The starting design was a 124-residue nanobody that sat against an acidic, helical face of its target, an Hpt domain-containing protein from Cognatishimia. All structures and effects described here came from a structural model and are plausible but unverified predictions.

Target sequence: MMQGTEADKSAILQAGLAKIRERFISSIDGRIEEFCALLERLENPETEESACLDIRAEAHKLHGICGSVGFPRMGALAAQLEQHIDSLVAGPRPLNTDFVDELLNTLMDEMEQSLDGAA

Starting design: QVQLQESGGGLVQAGGSLKLSCTASGLISSIKSMGWFRQIARKKREFVASIKSVTGGTNYLDSVKGRFIISRDDAKNTLYLQMNSLKPEDTAVYYCAARLKYGKKMTVETVDYWGQGTQVTVSS

Modelled complex:
């Protein structure tokens, strides 16, 4: 029946989105490891500013992905972190990175919760 | 609500070795790093070594690098400190420590939970 063609297209789209979502979830542990390394760099005055910029870049990538794979809270936290770092690096030196640390920890906790799959 | 219990302290001659253990219980899935501090009599607690849960990254007090090895057995929820080439100045109460946040160096101010301590005495 011709009605099956529209149901088939919807099922194919949902299967494609499910695959993208699964790949994203499988990437979370690696992203947490990268953020952990960046937090270590954030503690060192010699690497603090470059760490902020690298955190911003990773947060930007997360924000770009999260909307399409159904993680709106994670996306909002990533956007907030990016916006905070933009404001921070535009301001005076030395950088006060306490809120970067706090926001990133909050984002990483949200990332961990996405792995649990618990409801 | 993490509980930490140290063991393995004792008396050892200079040049000797000891292995400390710290067993964690309670909400252990929330621990992001663990470490060891020590307190020499009448001095403040000082950092000795740490290990991060996710990366396995370690950090050491300069004076113990190459002599002390921190490690973890996740199946037993146990942190270890292998102390080799011990010196009289290593004499202290050793404390297990845990942090529930990612990042930042483990310091007395950033530790969330402490053990009760185990005495290590190195005779000359």
């Amino acid at each position: 029946m011709m009605q099956g063609t529209e149901a088939d297209k919807s099922a194919i789209l949902q299967a494609g989105l499910a695959k993208i979502r699964e790949r994203f979830i499988s990437s979370i542990d690696g992203r947490i490891e990268e953020f952990c390394a960046l937090l270590e760099r954030l503690e060192n005055p010699e690497t603090e500013e470059s760490a902020c910029l690298d955190i911003r870049a990773e947060a930007h990538k997360l924000h770009g992905i999260c909307g399409s794979v159904g993680f709106p809270r994670m996306g909002a936290l990533a956007a907030q972190l990016e916006q905070h770092i933009d404001s921070l690096v535009a301001g005076p030196r030395p950088l006060n990175t306490d809120f970067v640390d706090e926001l990133l920890n909050t984002l990483m906790d949200e990332m961990e919760q996405s792995l649990d799959g618990a409801a | 609500q993490v509980q930490l219990q140290e063991s393995g302290g004792g008396l050892v001659q200079a040049g000797g070795s000891l292995k400390l253990s710290c067993t964690a219980s309670g909400l252990i899935s929330s621990i992001k790093s663990m470490g060891w501090f020590r307190q020499i009599a009448r001095k403040k607690r000082e950092f000795v070594a740490s290990i991060k849960s996710v990366t396995g990254g370690t950090n050491y007090l300069d004076s113990v690098k190459g002599r002390f090895i921190i490690s973890r057995d996740d199946a037993k929820n146990t942190l270890y400190l292998q102390m080799n080439s011990l010196k009289p100045e290593d004499t202290a109460v050793y404390y297990c420590a845990a942090r529930l946040k990612y990042g930042k160096k483990m310091t007395v101010e950033t530790v969330d939970y402490w053990g009760q301590g185990t005495q290590v005495t190195v005779s000359s």

Residues are numbered sequentially along each chain, not by an antibody scheme. In the binder's CDR1, Lys32 formed a salt bridge with target Glu112. In CDR2, Lys52 paired with target Glu40, Val54 lay against target Ile32, Glu33 and Cys36, and Thr55 met the same cysteine. In CDR3, Tyr102 rested on target Ile32, Cys36, Asn105, Met108 and Glu112. Binder Lys104 and Lys105 made backbone hydrogen bonds to target Glu43, and Lys104 also paired with target Asp98. Each substitution was made in the best binder so far, termed the parent.

Substitution of Thr110 to Asp, in CDR3, was predicted to tighten the grip on the target. Neither residue made a steady target contact. Elsewhere, binder Thr55 gained contact with target Glu40, while binder Lys104 lost its packing against target Glu43 and Lys105 its hydrogen bond to that residue. These changes did not readily explain the gain. Asp110 was carried forward.

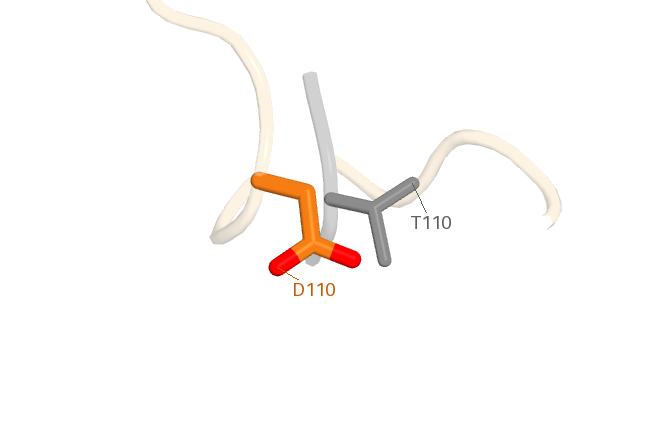
Thr110 to Asp, with the old side chain gray and the new one orange; target residues, blue in close-ups, were too distant to draw. Only one of the repeated predictions is pictured each time, with dashes for its possible hydrogen bonds; the text follows the consensus of the predictions, so the two can differ.

The Lys104 to Asn design looked like an improvement in the model. In the parent, this CDR3 lysine had paired with target Asp101 and bonded through its backbone to target Glu43. The asparagine instead lay against target Cys36, Ala37 and Glu40, hydrogen-bonding to the last, and the pose shifted. Binder Lys32 gained a salt bridge to target Asp109, and binder Lys52 moved from target Glu40 and Glu43 to Glu33, which binder Val54 left. The benefit may have come from the whole rearrangement. Asn104 was retained.

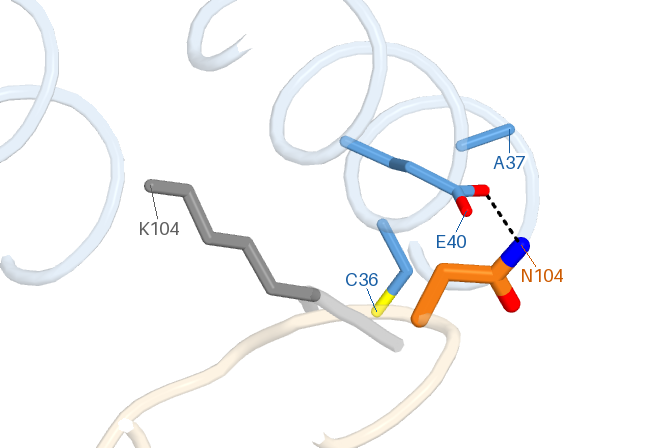
Lys104 to Asn with target Cys36, Ala37 and Glu40, the old binder superposed on the new pose.

With Gly103 changed to Arg, the binder was predicted to hold the target more tightly. The glycine, in CDR3, had only grazed target Cys36 and Leu39, whereas the arginine formed salt bridges with target Glu43 and Asp101. Binder Lys101 gave up its own bridge to target Asp101, but binder Asp110 no longer lay near the like charge of target Glu43. Engaging both carboxylates with one side chain probably accounted for much of the gain, and this design became the parent.

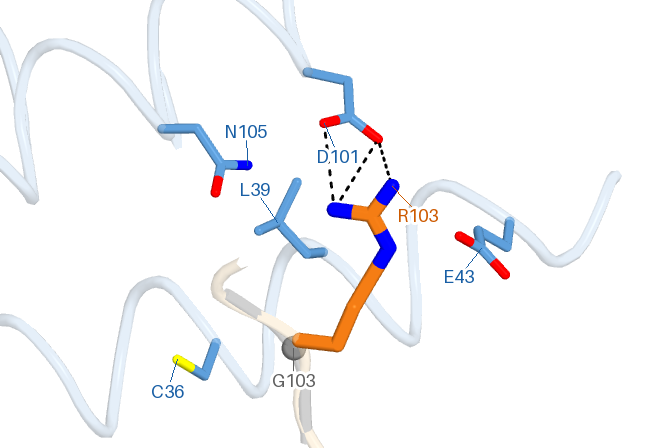
Gly103 to Arg with target Cys36, Leu39, Glu43, Asp101 and Asn105.

Arg103 to Leu gave a far worse predicted binder. The model could not place it reliably on the target, so its contacts were unknown. Leucine has no charge to offer target Glu43 and Asp101, a likely reason for the loss. Arg103 was kept.

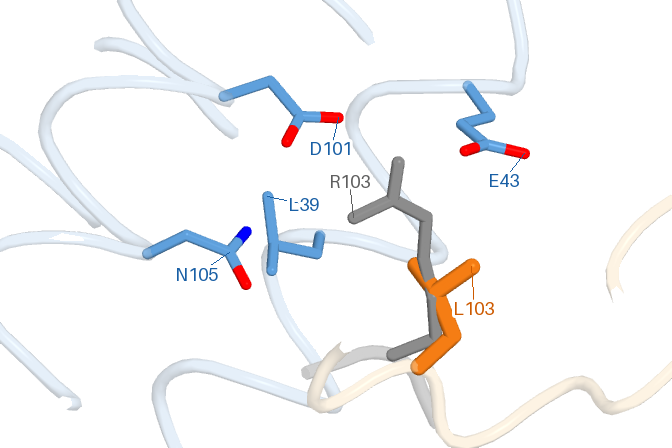
Arg103 to Leu, superposed on the parent's pose, with target Leu39, Glu43, Asp101 and Asn105.

The Arg103 to Lys design was computed to be a much weaker binder than the parent. Lysine preserved the salt bridge to target Glu43 but not that to Asp101, and binder Tyr102 lost its hydrogen bond to the backbone of target Met108. Positive charge alone thus seemed insufficient: arginine's broad guanidinium group may span carboxylates that lysine's single amine cannot. The parent was unchanged.

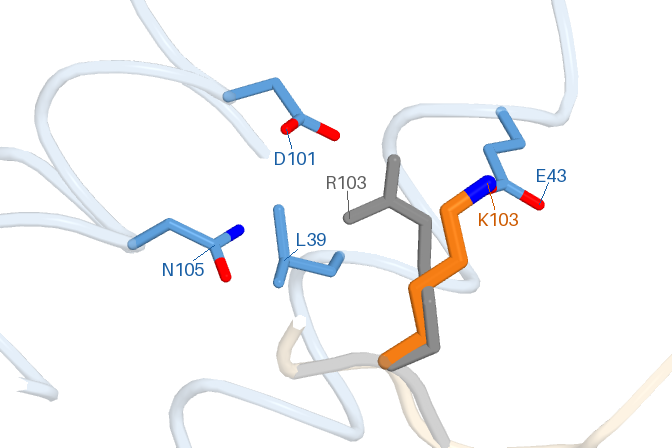
Arg103 to Lys with target Leu39, Glu43, Asp101 and Asn105.

For Gly57 to Lys, in CDR2, the prediction was better binding. The glycine had made only glancing contact with target Glu33, and the lysine settled against it. No salt bridge was seen, so the benefit may have reflected added packing and a general attraction to the acidic surface. Lys57 was carried forward.

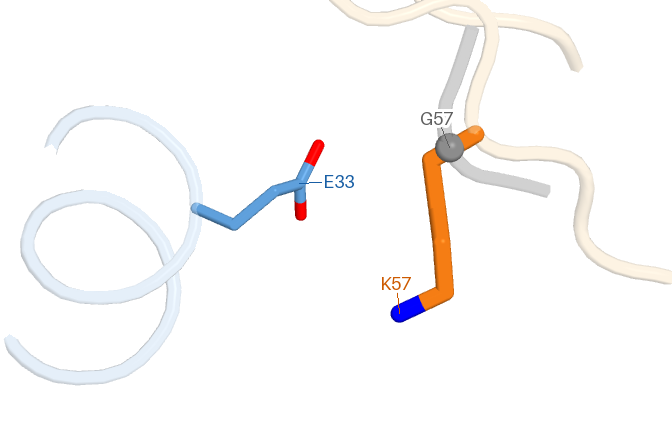
Gly57 to Lys with target Glu33.

Substitution of Tyr102 to Trp left the predicted grip about as it was. Tryptophan kept the packing against target Ile32, Asn105 and Met108 and the backbone hydrogen bond to Asn105. It lost tyrosine's packing against target Cys36 and Asp109 and its hydrogen bonds to Glu112 and the Met108 backbone, but leaned on Glu112 and hydrogen-bonded to Asp109. These exchanges apparently balanced, suggesting that either large aromatic suited this CDR3 position. Tyr102 stayed in the parent.

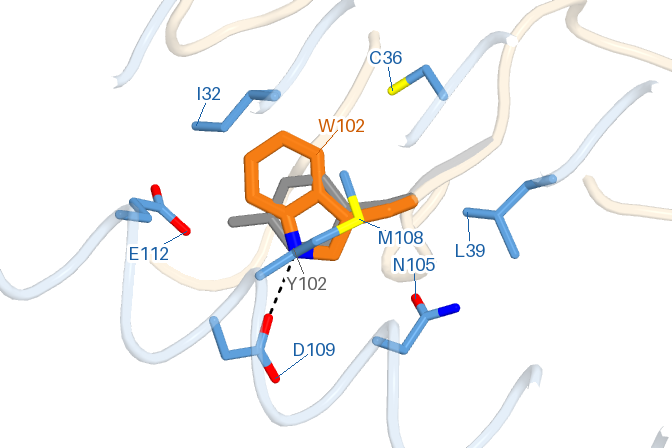
Tyr102 to Trp with target Ile32, Cys36, Leu39, Asn105, Met108, Asp109 and Glu112.

The Tyr102 to Val design looked like a large step backward in the model, and no dependable binding mode emerged. Valine was probably too short to cover the surface around target Ile32, Cys36 and Met108, and it could not replace the hydrogen bonds of tyrosine's hydroxyl. It was not adopted.

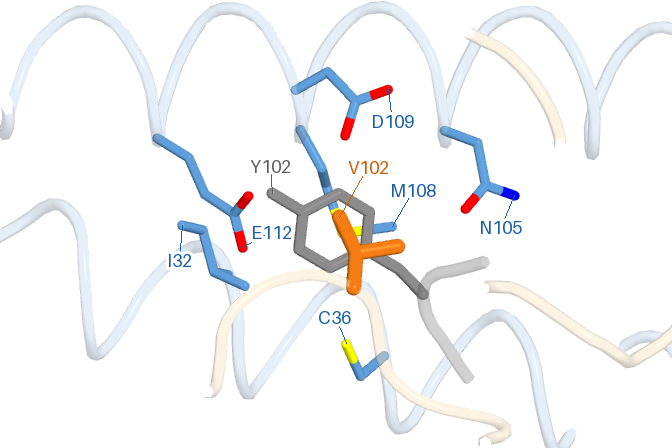
Tyr102 to Val with target Ile32, Cys36, Asn105, Met108, Asp109 and Glu112.

With Lys57 changed to Leu, the binder was predicted to hold the target far more loosely, and its placement became uncertain. The parent's lysine had rested against target Glu33. Leucine also offers bulk, so the result suggested that lysine's charge or flexibility mattered beside this carboxylate. Lys57 was retained.

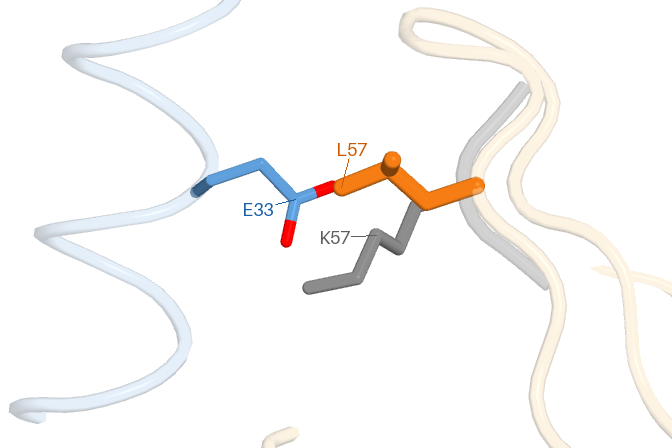
Lys57 to Leu, superposed on the parent's pose, with target Glu33.

Tyr102 to Met gave a much poorer predicted binder, for which the model found no trustworthy pose. Methionine is longer and more flexible than valine, yet it too lacks a flat ring and a side-chain donor for target Asp109 or Glu112. Hydrophobicity alone therefore appeared inadequate here, and the tyrosine remained.

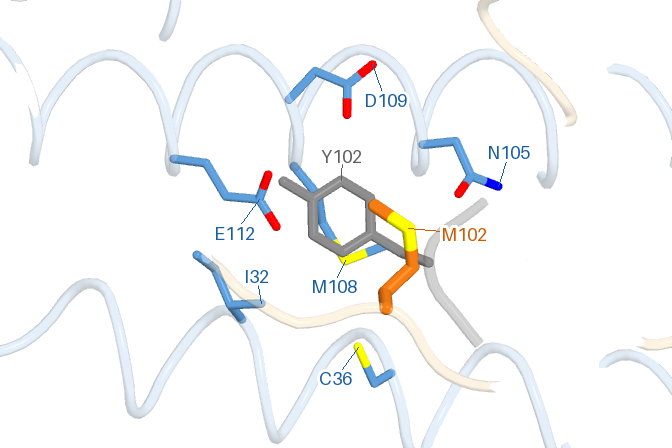
Tyr102 to Met with target Ile32, Cys36, Asn105, Met108, Asp109 and Glu112.

The Asn104 to Leu design was modelled as a far weaker binder than the parent. Leucine, similar in size, still lay against target Cys36, Ala37 and Glu40, but the hydrogen bond to Glu40 was gone. In CDR2, binder Lys52 also lost its packing against target Glu33 and Cys36, and binder Thr55 its packing against target Ile32. The amide may have both satisfied the neighbouring carboxylate and helped to seat the binder. Asn104 was kept.

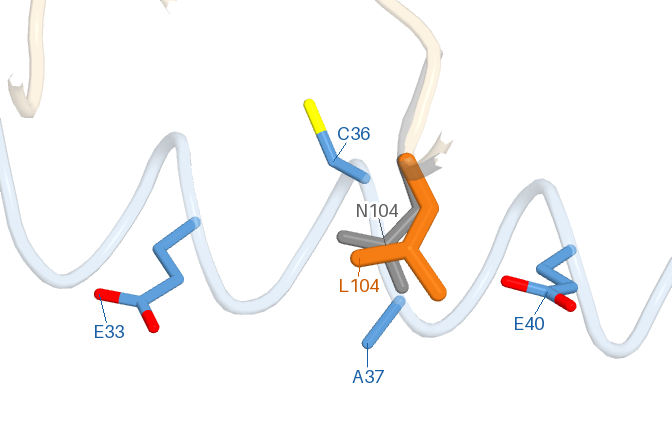
Asn104 to Leu with target Glu33, Cys36, Ala37 and Glu40.

For Arg103 to Ser, the prediction was much worse binding. Serine merely brushed target Cys36, and the salt bridges to target Glu43 and Asp101 disappeared. A new contact between binder Lys101 and target Asn105 apparently did not compensate. A short, neutral side chain seemed unable to do arginine's work, and the parent stood.

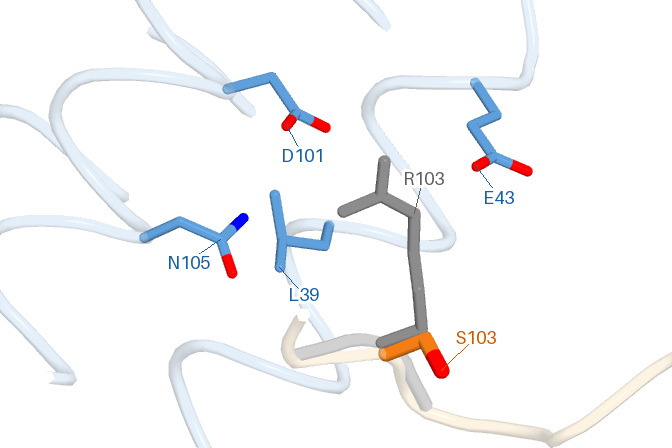
Arg103 to Ser with target Leu39, Glu43, Asp101 and Asn105.

Substitution of Asn104 to Arg greatly loosened the predicted grip and left the pose unresolved. Although arginine could in principle pair with target Glu40, it may have been too large for the space that asparagine occupied against target Cys36 and Ala37. Added positive charge was thus not favored everywhere on this acidic face. The substitution was discarded.

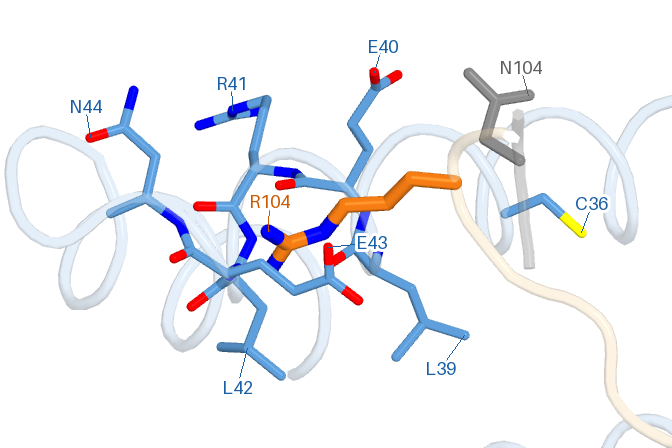
Asn104 to Arg, superposed on the parent's pose, with target Cys36, Leu39, Glu40, Arg41, Leu42, Glu43 and Asn44.

The Lys32 to Tyr design looked like a major setback in the model, which gave it no reliable position on the target. In the parent, this CDR1 lysine had formed salt bridges with target Asp109 and Glu112. A neutral, bulky ring could not reproduce those pairings, which probably explained the decline. Lys32 was retained.

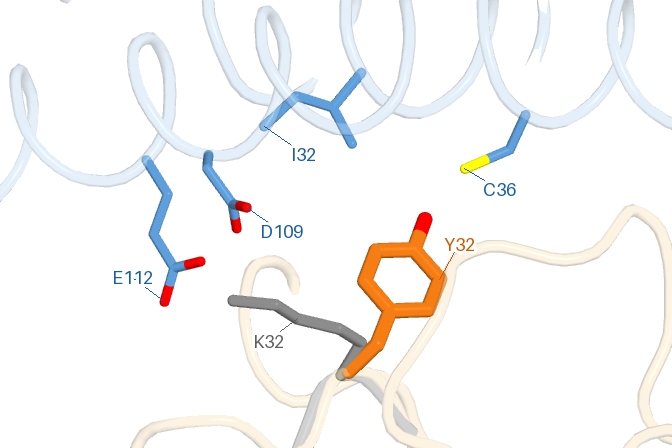
Lys32 to Tyr, superposed on the parent's pose, with target Ile32, Cys36, Asp109 and Glu112.

With Arg103 changed to His, the binder was expected to bind far more loosely, and its contacts could not be assigned with confidence. Histidine is shorter than arginine and mostly uncharged at neutral pH, so it was unlikely to link target Glu43 and Asp101. Together with the glycine, leucine, lysine and serine results, this pointed to a need for both reach and a broad cationic group. Arg103 remained.

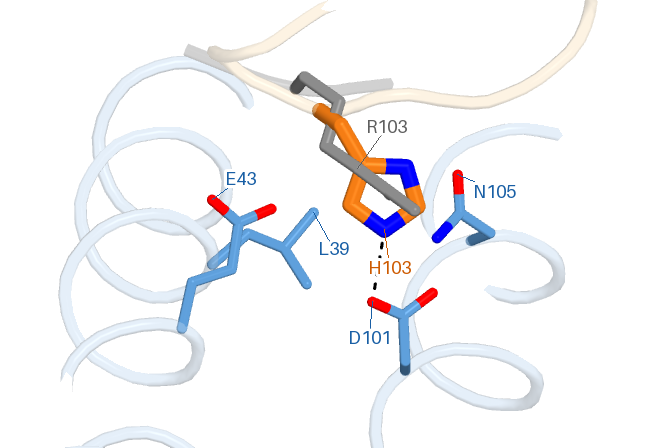
Arg103 to His with target Leu39, Glu43, Asp101 and Asn105.

Thr55 to Ile, in CDR2, gave a far worse predicted binder with no well-defined pose. The threonine had nestled against target Asp29, Ile32 and Glu33 and hydrogen-bonded to Glu33. Isoleucine keeps the branched shape but replaces the hydroxyl with a larger nonpolar group, probably a poor match for the flanking carboxylates. Thr55 was kept.

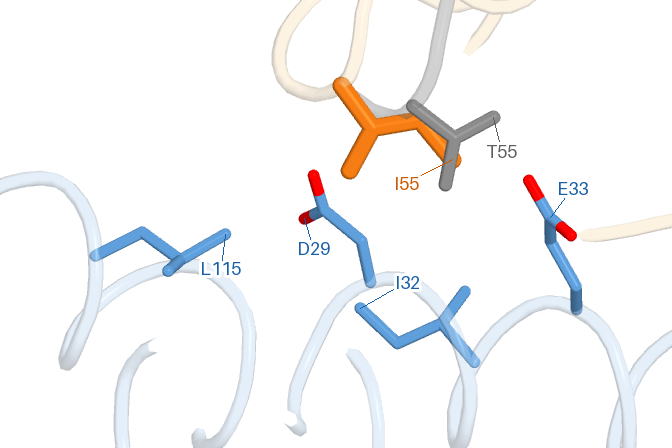
Thr55 to Ile with target Asp29, Ile32, Glu33 and Leu115.

The best design overall combined Thr110 to Asp, Lys104 to Asn, Gly103 to Arg and Gly57 to Lys. It was predicted to bind far better than the starting design, and its interface was modelled with confidence.

Final design: QVQLQESGGGLVQAGGSLKLSCTASGLISSIKSMGWFRQIARKKREFVASIKSVTGKTNYLDSVKGRFIISRDDAKNTLYLQMNSLKPEDTAVYYCAARLKYRNKMTVEDVDYWGQGTQVTVSS

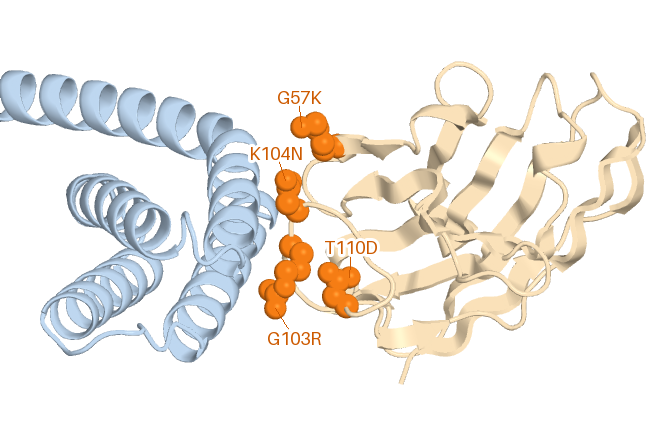
The final complex, with the target pale blue, the binder pale orange and side chains that differ from the start as orange spheres.

Taken together, the predictions favored a binder that covered the patch of target Ile32, Cys36 and Met108 with an aromatic ring and met the surrounding carboxylates with basic or hydrogen-bonding side chains. In CDR3, this meant tyrosine or tryptophan at position 102, arginine at 103 to bridge target Glu43 and Asp101, and a compact, polar asparagine at 104 beside target Glu40. In the other loops, they favored lysine at 32 for target Asp109 and Glu112, and threonine at 55 and lysine at 57 against target Glu33. Binder Lys52 and Lys105 added salt bridges to target Glu33 and Glu40, respectively, but were never varied, and binder Asp110 was favored without a clear structural reason. The predictions argued against nonpolar replacements at binder positions 55, 57, 103 and 104, against losing the ring at 102 or the charge at 32, and against treating positive charge as sufficient, since both lysine at 103 and arginine at 104 fared far worse than their parents.